The target is a transcriptional regulator from the cyanobacterial order Nostocales, possibly just one domain of it. The site is a largely helical surface with a short exposed loop, mixing charged and hydrophobic side chains.

Target sequence: MAQNIGIEPMHPREFKKIHDTPIYLMHRLSGYPQATITHWLADESSTRYRQPKQHVLNHFGAIHRLLSSI

The binder is an antibody Fv, numbered sequentially along each chain.

Starting design: VH: QVQLQQSGPELVRPGVSVKISCKGSGHNFTLYWMHWVRQSHVKSLEWIGVIDFFLGSANYNQRFKGKATMTVDKSSSTAYLELARLTSEDSAIYYCSRENLNGFNGLGYWGQGTTLTVSS VL: DIMLTQSPLSLPVSLGDQASISCRSSQGFPEYLDTIYLEWYLQKPGQSPKLLIYKASNRESGVPDRFSGSGSGTDFILKISRVEAEDLGVYYCFQIEFMPLTFGGGTKLEIK

Predicted structure:
Amino acid sequence: MAQNIGIEPMHPREFKKIHDTPIYLMHRLSGYPQATITHWLADESSTRYRQPKQHVLNHFGAIHRLLSSI
Amino acid sequence: QVQLQQSGPELVRPGVSVKISCKGSGHNFTLYWMHWVRQSHVKSLEWIGVIDFFLGSANYNQRFKGKATMTVDKSSSTAYLELARLTSEDSAIYYCSRENLNGFNGLGYWGQGTTLTVSS
Amino acid sequence: DIMLTQSPLSLPVSLGDQASISCRSSQGFPEYLDTIYLEWYLQKPGQSPKLLIYKASNRESGVPDRFSGSGSGTDFILKISRVEAEDLGVYYCFQIEFMPLTFGGGTKLEIK
């Protein structure tokens, strides 16, 4: 685990709920393709679901902290 | 009071380019995204794209890539839409619009529209 | 691209009537999403579009409570409980979930 710099990992689903964002805005904020984001947001029991890797969780956590500090 | 003031109507010949402006006032525009939308008799409302004032980063509707170029000038809170190689199919009213804040609650602010007429 | 198909294209009414306007999307919004980013706009003659409803059912500030939005999946409805003269014009639905953002073709609300 990287040193604790006050950034908590965040799943894209939690990010979308907290920030109340459509998928196109998640794409603009993160740079990830809309299709990729959609796979992360699918129901975990769905064959369409893909679990985000750790760096994705860290990335959304960092974006969340940036938006919360404004 | 947020206001979006667009440049005046344009009457032009086919083949030229035009640049439409949209000046924001009444709030700090560097934290917002500006949308461009056109309205024609044939296709009604079409979303052209969105650009932010912060980085000048734009996303275009694929149908307008090569036709439209969006830019911003932070210092004057002005967004620009440039349309290239105009044809009669580009005759429309062009709107700038800004989304509401606090939960992303739709396009609450609209310019008055800029009428573009392309005639031979 | 998500196509939004509105019906009817024209809706003649008498003042005081109830009106219903339909918007159908070519693709369902994903079922696991808690929020549906579908909006309704009214464009009165000679004016810019004006936001009425956001997130399928929330009224924008200043919009009368005779306007209500509902729907899920692919089917969305805007209802006007008692049409007034100021409600006349063209209504558009608009989706902002996926790029490119797309409008419906419009529904003209007009007097019989």
């Amino acid at each position: 685990m990287a040193q604790n710099i006050g950034i908590e990992p965040m799943h894209p689903r939690e990010f979308k709920k907290i920030h109340d964002t459509p998928i196109y805005l998640m794409h603009r904020l993160s740079g990830y393709p809309q299709a990729t984001i959609t796979h992360w947001l699918a129901d975990e029991s769905s064959t369409r679901y893909r679990q985000p890797k750790q760096h994705v969780l860290n990335h959304f956590g960092a974006i969340h902290r940036l938006l919360s500090s404004i | 009071q947020v206001q979006l003031q667009q440049s005046g109507p344009e009457l032009v010949r086919p083949g030229v380019s035009v640049k439409i402006s949209c000046k924001g006032s009444g709030h700090n525009f560097t934290l917002y995204w500006m949308h461009w939308v056109r309205q024609s008799h044939v296709k009604s409302l079409e979303w052209i794209g969105v650009i932010d004032f912060f980085l000048g980063s734009a996303n275009y509707n694929q149908r307008f890539k090569g036709k439209a170029t969006m830019t911003v000038d932070k210092s004057s809170s002005t967004a620009y839409l440039e349309l290239a190689r105009l044809t009669s199919e580009d005759s429309a009213i062009y709107y700038c619009s800004r989304e509401n804040l606090n939960g992303f609650n739709g396009l609450g602010y609209w310019g008055q529209g800029t009428t573009l007429t392309v005639s031979s | 691209d998500i196509m939004l198909t509105q019906s009817p294209l024209s809706l003649p009414v008498s003042l005081g009537d109830q009106a219903s306007i339909s918007c159908r999307s070519s693709q369902g919004f994903p079922e696991y999403l808690d929020t549906i980013y579908l909006e309704w706009y009214l464009q009165k003659p000679g004016q810019s579009p004006k936001l009425l409803i956001y997130k399928a059912s929330n009224r924008e500030s200043g919009v009368p409570d005779r306007f209500s939005g509902s729907g899920s999946g692919t089917d969305f409805i805007l209802k006007i409980s008692r049409v007034e003269a100021e409600d006349l014009g063209v209504y558009y639905c608009f989706q902002i979930e996926f790029m490119p953002l797309t409008f419906g073709g419009g529904t003209k609300l007009e007097i019989k």

At the outset, the light chain meets the target's Lys16, its Asp20 to Tyr24 stretch, Gln34, Leu41 and Ala42, while the heavy chain covers its Pro22, Leu25 and Arg28. Nothing here is measured in a lab: every structure and effect comes from a prediction model's assessment of the interface.

## Round 1: light-chain 37 and 98

Light-chain tyrosine 37 to glutamate comes with light-chain phenylalanine 98 to serine. Tyr37 hydrogen-bonds to the target's Asp20 and Thr21 and lies against Thr21 and Pro22; Phe98 touches its Ile23. The pair is expected to reduce affinity and is dropped. No reliable binding geometry emerges. Losing two rings, or placing an acid near Asp20, could be responsible.

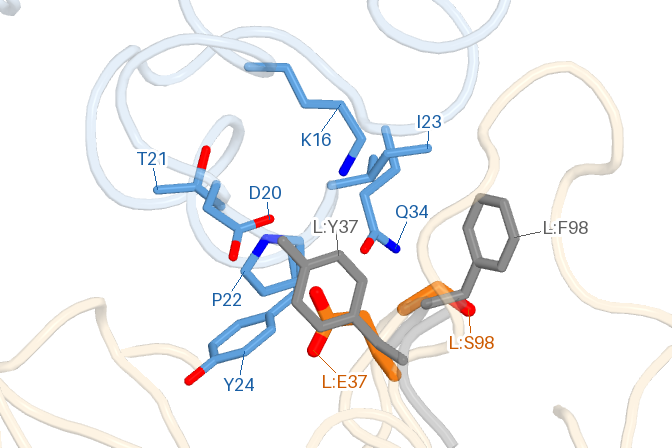
Light-chain tyrosine 37 to glutamate and phenylalanine 98 to serine near target Asp20 to Tyr24, with old side chains gray, new ones orange and target residues blue. Each close-up shows one of several predicted models, with close polar atoms joined by dashes; the text follows the consensus of the predictions, so the two can differ.

## Round 2: light-chain 98 and 101

The edits are light-chain phenylalanine 98 to leucine and leucine 101 to phenylalanine, whose original side chains rest on the target's Ile23 and Tyr24, respectively. The predicted effect is negative, so the starting design stays. Placement is again uncertain. Both positions remain hydrophobic, suggesting that shape matters at one or both.

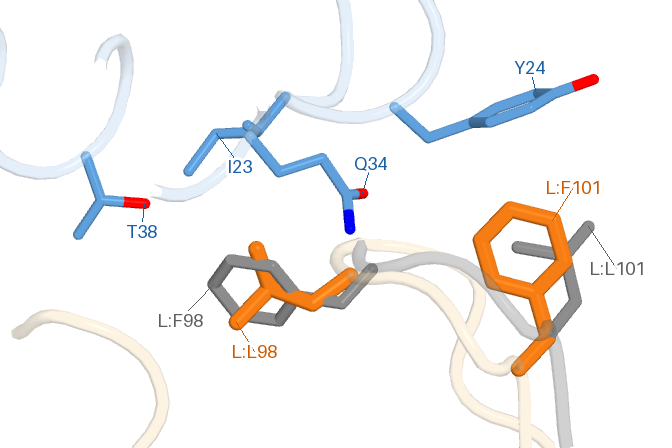
Light-chain phenylalanine 98 to leucine and leucine 101 to phenylalanine, with target Ile23, Tyr24, Gln34 and Thr38.

## Round 3: light-chain 101

Light-chain leucine 101 to isoleucine reshapes a CDR-L3 side chain touching the target's Tyr24. This is predicted to be helpful and gives the best design so far. Ile101 keeps that contact, heavy-chain His35 now hydrogen-bonds to and packs against Tyr24, and light-chain Leu33 reaches the target's Leu41. Branching nearer the backbone may let Tyr24 settle better between the chains.

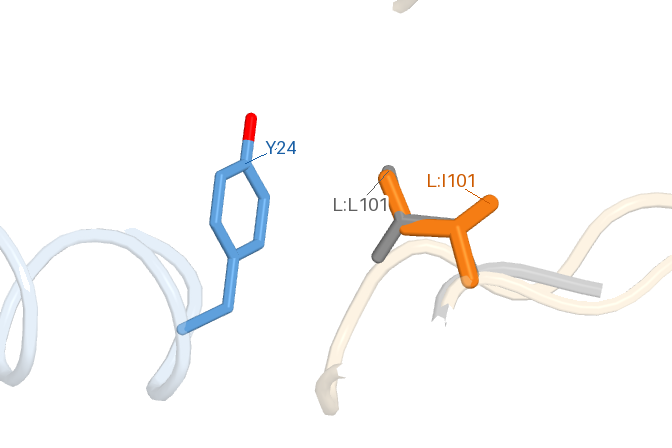
Light-chain leucine 101 to isoleucine beside target Tyr24.

## Round 4: heavy-chain 101

Heavy-chain leucine 101 to tyrosine alters a CDR-H3 residue with no lasting target contact. The predicted effect is strongly negative, and the edit is discarded. Tyr101 finds no partner either, and heavy-chain Phe104 merely regains a contact with the target's Pro22. The contacts do not explain this loss.

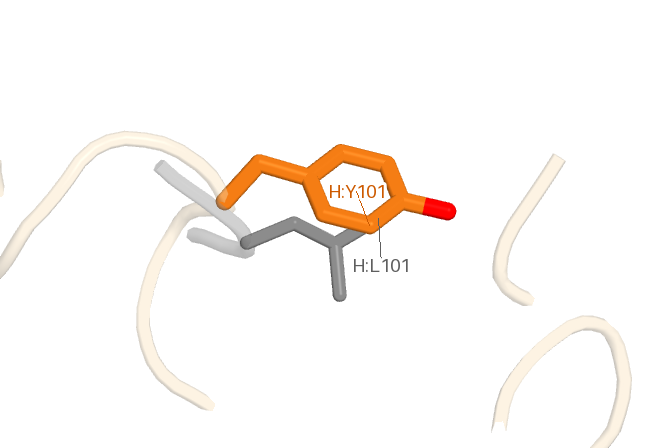
Heavy-chain leucine 101 to tyrosine, with no target residue near enough to draw.

## Round 5: heavy-chain 58 and 104

Heavy-chain alanine 58 to valine accompanies heavy-chain phenylalanine 104 to aspartate. Ala58 grazes the target's Arg28, while Phe104 covers its Thr21 and Leu25. Affinity is expected to fall sharply, so neither is kept. The model cannot place this variant reliably. A charge on a hydrophobic patch is a plausible cause, though Val58 may contribute.

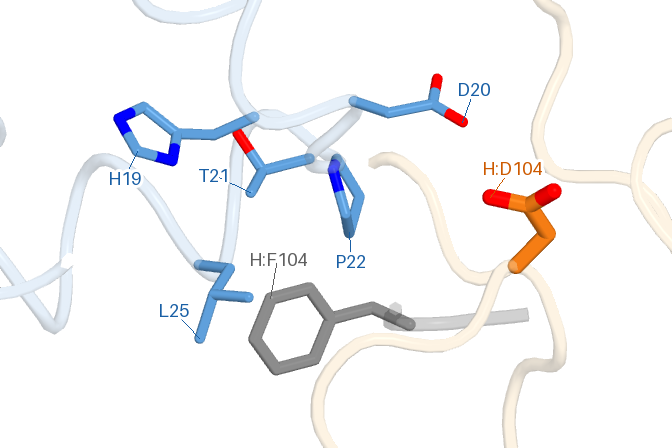
Heavy-chain phenylalanine 104 to aspartate, overlaid on the earlier design's pose, near target His19 to Pro22 and Leu25.

## Round 6: light-chain 37 and 99

Light-chain tyrosine 37 to histidine is paired with light-chain methionine 99 to leucine. Tyr37 grips the target's Asp20 to Pro22 loop; Met99 touches its Tyr24 and His27 and makes a backbone hydrogen bond to Gln34. Together they are expected to enhance affinity, and both are carried forward.

His37 retains the bond to Asp20's backbone and the packing on Thr21 and Pro22. Leu99 keeps Tyr24 and Gln34, while light-chain Ile101 loses Tyr24. With no contacts gained, the reason for the benefit is unclear.

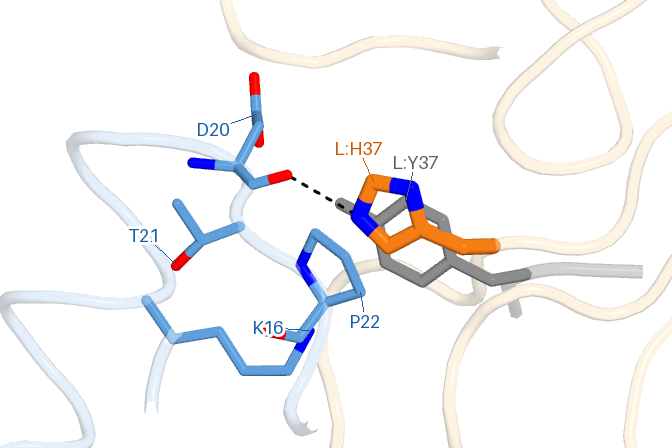
Light-chain tyrosine 37 to histidine, with target Lys16, Asp20, Thr21 and Pro22.

## Round 7: light-chain 37

Light-chain histidine 37 to isoleucine replaces the ring that bonds to the target's Asp20 backbone and lies on Thr21 and Pro22. It is predicted to be very harmful, and histidine stays. Ile37 makes no stable contact, probably because it offers neither a flat face nor a side-chain hydrogen-bond donor.

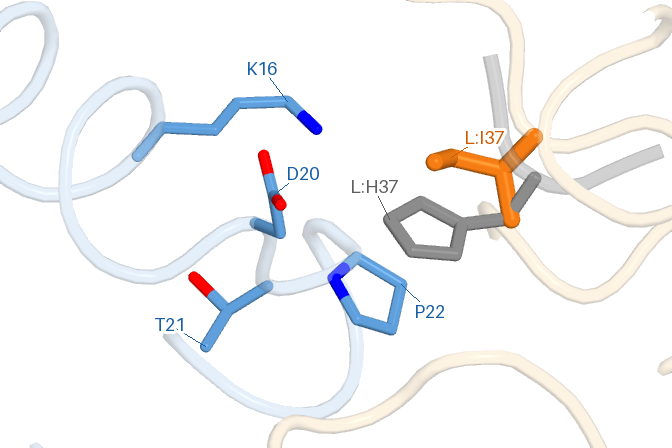
Light-chain histidine 37 to isoleucine near target Lys16 and Asp20 to Pro22.

## Round 8: light-chain 37

Light-chain histidine 37 to proline changes the same contact with the target's Asp20 to Pro22 loop. A large drop in affinity is expected, and the edit is set aside. Pro37 holds nothing steadily, and light-chain Leu33 loses the target's Leu41. Proline cannot donate a hydrogen bond and may also distort CDR-L1.

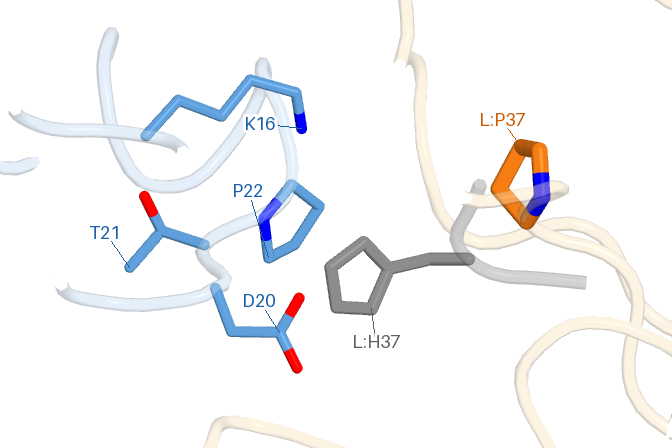
Light-chain histidine 37 to proline near target Lys16 and Asp20 to Pro22.

## Round 9: heavy-chain 102, light-chain 35

Heavy-chain asparagine 102 to glycine joins light-chain threonine 35 to asparagine. Asn102 has no persistent target contact, and Thr35 only brushes the target's Lys16 and Asp20. The predicted effect is positive, making this the best design so far.

Asn35 packs against Lys16 and hydrogen-bonds with it, both through its own backbone and to the lysine's. Light-chain Tyr32 shifts from the target's Leu41 to Asp43. The new bonds are a likely reason, although Gly102, still out of contact, could help indirectly.

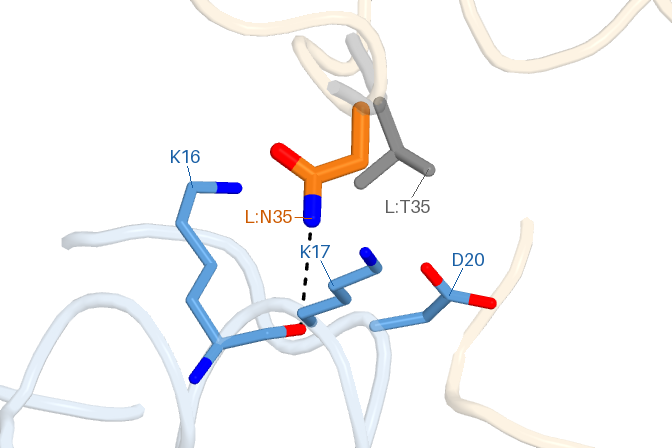
Light-chain threonine 35 to asparagine, with target Lys16, Lys17 and Asp20.

## Round 10: heavy-chain 104, light-chain 32

This round combines heavy-chain phenylalanine 104 to glutamate with light-chain tyrosine 32 to tryptophan. Phe104 sits on the target's Thr21 and Leu25, and Tyr32 on its Ala42 and Asp43. The pair is expected to reduce affinity greatly and is dropped. Trp32 keeps the same partners, but Glu104 gives up its packing and approaches the target's Asp20. Repulsion between the acids is plausible, though the edits are not separated.

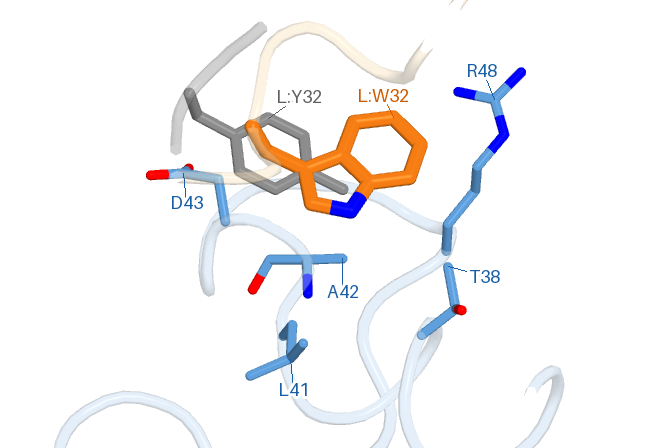
Light-chain tyrosine 32 to tryptophan near target Thr38, Leu41, Ala42, Asp43 and Arg48.

## Round 11: heavy-chain 103, light-chain 37

Heavy-chain glycine 103 to glutamate comes with light-chain histidine 37 to tyrosine. Gly103 skims the target's His19 to Thr21; His37 holds its Asp20 backbone and Pro22. The combination is predicted to be harmful and is not kept.

Tyr37 recovers its original bonds, but light-chain Asn35 trades its bonds with the target's Lys16 for one to Asp20, and Glu103 finds no partner. That trade, or the added negative charge, may outweigh the recovered bonds.

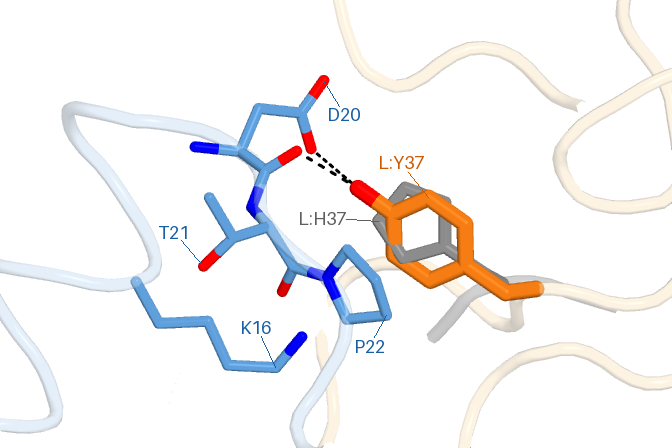
Light-chain histidine 37 to tyrosine beside target Lys16 and Asp20 to Pro22.

## Round 12: heavy-chain 103, light-chain 98

The edits are heavy-chain glycine 103 to asparagine, at the fringe of the target's His19 to Thr21, and light-chain phenylalanine 98 to methionine, against its Ile23 and Gln34. They are predicted to be harmless but bring no gain, so the best design so far stands. Asn103 stays peripheral, while Met98 keeps both partners and adds the target's Thr38. Its flexible chain apparently fills in for the ring.

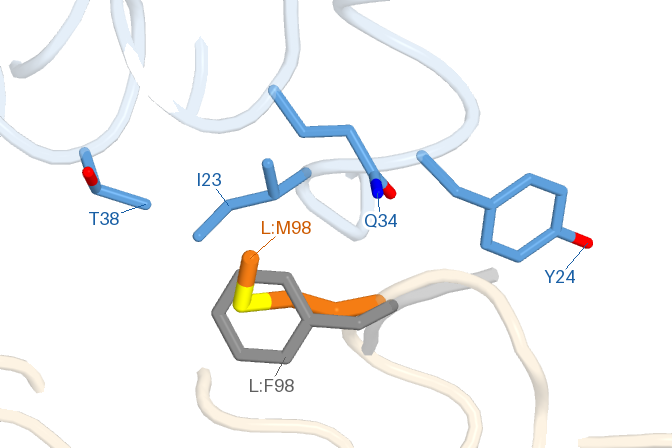
Light-chain phenylalanine 98 to methionine, with target Ile23, Tyr24, Gln34 and Thr38.

## Round 13: heavy-chain 33, light-chain 32

Heavy-chain tryptophan 33 to leucine accompanies light-chain tyrosine 32 to serine. Trp33 spans the target's Leu25, Arg28 and Leu29, and Tyr32 meets its Ala42 and Asp43. The pair is expected to enhance affinity, and both edits are carried forward.

Heavy-chain Leu33 now touches the target's Tyr24, and Ser32 keeps Asp43. Heavy-chain Phe104 gains the target's Pro22 and light-chain Leu33 its Arg13, while some heavy-chain contacts with Tyr24 and Arg28 disappear. Less bulk may let the Fv seat more comfortably, but neither edit can be credited alone.

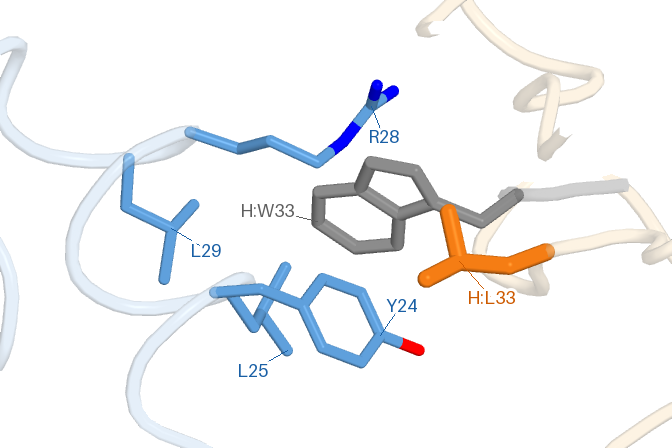
Heavy-chain tryptophan 33 to leucine near target Tyr24, Leu25, Arg28 and Leu29.

## Round 14: heavy-chain 33, light-chain 97

Heavy-chain leucine 33 to tyrosine is combined with light-chain glutamate 97 to phenylalanine. Leu33 touches the target's Tyr24. Glu97 forms a salt bridge with its Lys16, packs against Pro22 and Ile23, and hydrogen-bonds to the backbone of Ile23 and Tyr24. The predicted effect is strongly negative, and both are discarded. No dependable pose remains. Phenylalanine cannot replace the carboxylate's interactions, a likely cause, though Tyr33 may add crowding.

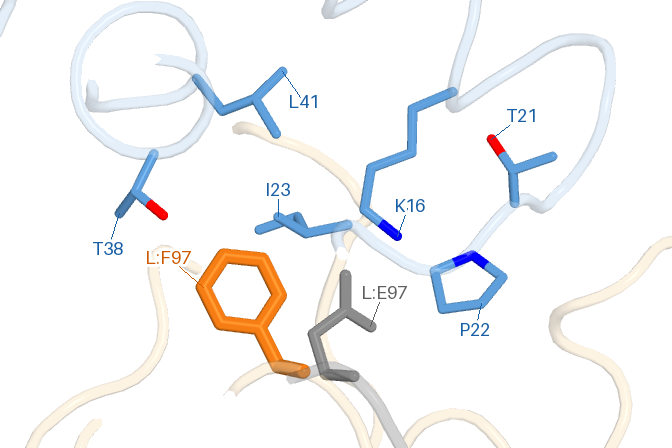
Light-chain glutamate 97 to phenylalanine, overlaid on the earlier design's pose, near target Lys16 and Thr21 to Ile23.

## Round 15: heavy-chain 33, light-chain 32

Heavy-chain leucine 33 to phenylalanine and light-chain serine 32 to tyrosine replace residues touching the target's Tyr24 and Asp43, respectively. This is expected to reduce affinity, so neither stays. Phe33 meets the target's Leu25 and Arg28, and Tyr32 its Leu41 and Ala42, but light-chain Leu33 and Asn35 lose their packing on the helix bearing the target's Arg13 and Lys16. The rings may ease CDR-L1 away from that helix.

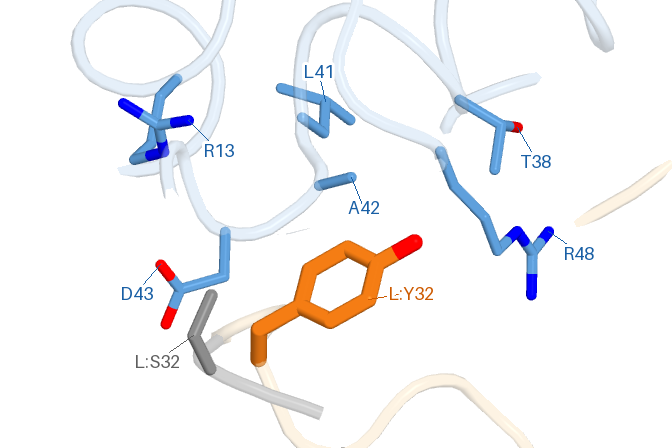
Light-chain serine 32 to tyrosine, with target Arg13, Leu41, Ala42 and Asp43.

## Round 16: heavy-chain 104, light-chain 30

Heavy-chain phenylalanine 104 to leucine comes with light-chain proline 30 to histidine. Phe104 covers the target's Thr21, Pro22 and Leu25; Pro30 lies at the edge of its Thr38 and Leu41. The pair is predicted to be harmful and is dropped. His30 packs against the target's Ile23, Thr38 and Leu41, but Leu104 keeps only Thr21. Reduced coverage, or the loss of proline's rigidity, could explain the result.

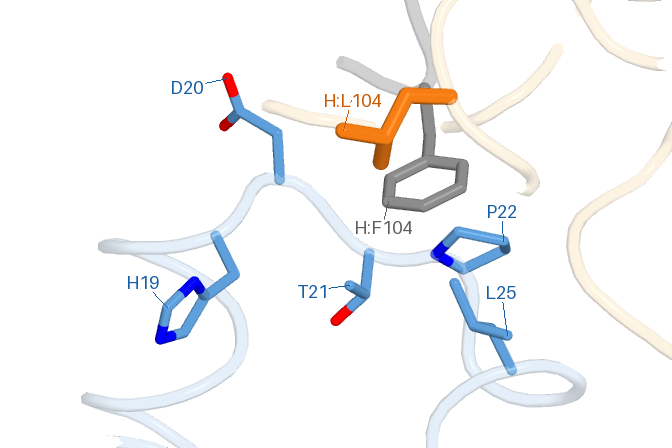
Heavy-chain phenylalanine 104 to leucine near target His19 to Pro22 and Leu25.

## Round 17: heavy-chain 31, light-chain 32

Heavy-chain leucine 31 to alanine joins light-chain serine 32 to threonine. Leu31 grazes the target's Ile70, and Ser32 touches its Asp43. The predicted effect is neutral, and the best design so far is unchanged. Ala31 makes no lasting contact, while Thr32 keeps Asp43. Probably the Ile70 contact matters little and threonine is small enough to mimic serine.

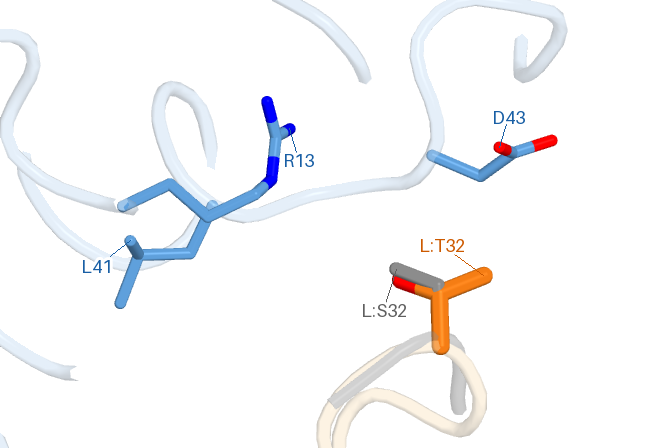
Light-chain serine 32 to threonine, with target Arg13, Leu41 and Asp43.

## Round 18: light-chain 32 and 33

The edits are light-chain serine 32 to tyrosine and leucine 33 to isoleucine. Ser32 meets the target's Asp43, and Leu33 its Arg13, Lys16 and Leu41. Affinity is expected to decline, so neither is kept. Tyr32 hardly reaches Asp43, Ile33 loses Arg13, and heavy-chain Phe104 moves from the target's Thr21 and Leu25 to Tyr24. Either edit might shift how the Fv sits.

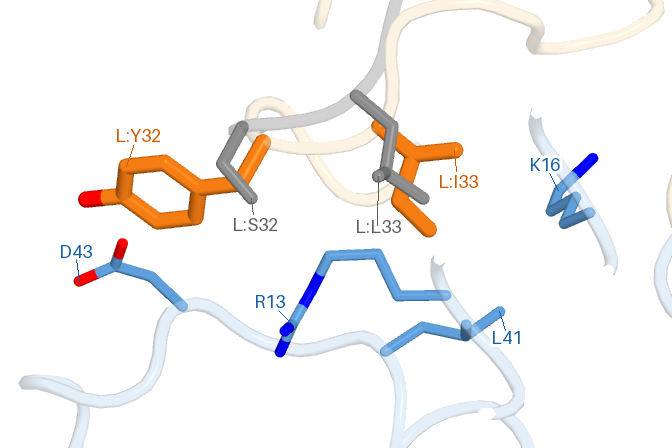
Light-chain leucine 33 to isoleucine and serine 32 to tyrosine near target Arg13, Lys16, Leu41 and Asp43.

## The resulting design

The overall best is the round 13 design, with a confidently modelled interface and a predicted affinity far above the start. Its new residues are heavy-chain Leu33 and Gly102 and light-chain Ser32, Asn35, His37, Leu99 and Ile101.

Final design: VH: QVQLQQSGPELVRPGVSVKISCKGSGHNFTLYLMHWVRQSHVKSLEWIGVIDFFLGSANYNQRFKGKATMTVDKSSSTAYLELARLTSEDSAIYYCSRENLGGFNGLGYWGQGTTLTVSS VL: DIMLTQSPLSLPVSLGDQASISCRSSQGFPESLDNIHLEWYLQKPGQSPKLLIYKASNRESGVPDRFSGSGSGTDFILKISRVEAEDLGVYYCFQIEFLPITFGGGTKLEIK

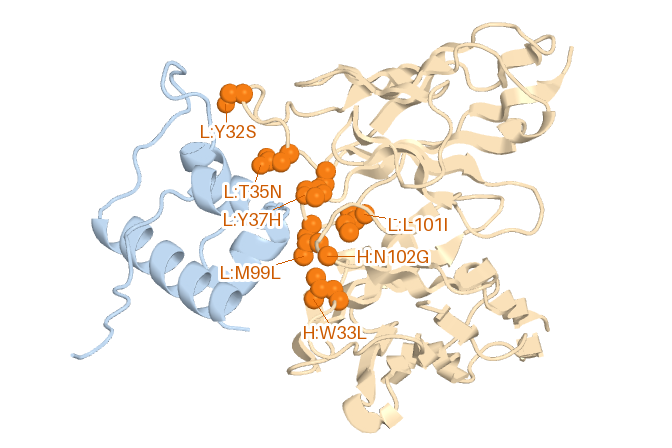
The final complex, with the target pale blue, the binder pale orange and side chains that differ from the start as orange spheres.

The predictions favor a binder anchored along the target's Lys16 to Arg28. On the light chain, that means an acid at 97 for Lys16, asparagine at 35 to bond with the same residue, lysine at 55 for Asp20, and a flat hydrogen-bond donor, such as histidine, at 37 against the Asp20 to Pro22 loop. Heavy-chain Asp52, Ser57 and Asn59 supply polar partners for Arg28, though these three and light-chain Lys55 are never varied.

For packing, they favor phenylalanine at heavy-chain 104 over the target's Thr21, Pro22 and Leu25, and phenylalanine or methionine at light-chain 98 on its Ile23. Around the target's Tyr24, they favor leucines at heavy-chain 33 and light-chain 99, a hydrogen bond from heavy-chain His35, and isoleucine at light-chain 101. A small polar residue at light-chain 32 suits the target's Asp43, with leucine beside it reaching Arg13, Lys16 and Leu41.

The clearest things to avoid, each tested alone, are isoleucine or proline at light-chain 37 and tyrosine at heavy-chain 101. With less certainty, since the edits come in pairs, the predictions also disfavor acids near the target's Asp20, losing the carboxylate at light-chain 97, and bulky rings at heavy-chain 33 and light-chain 32.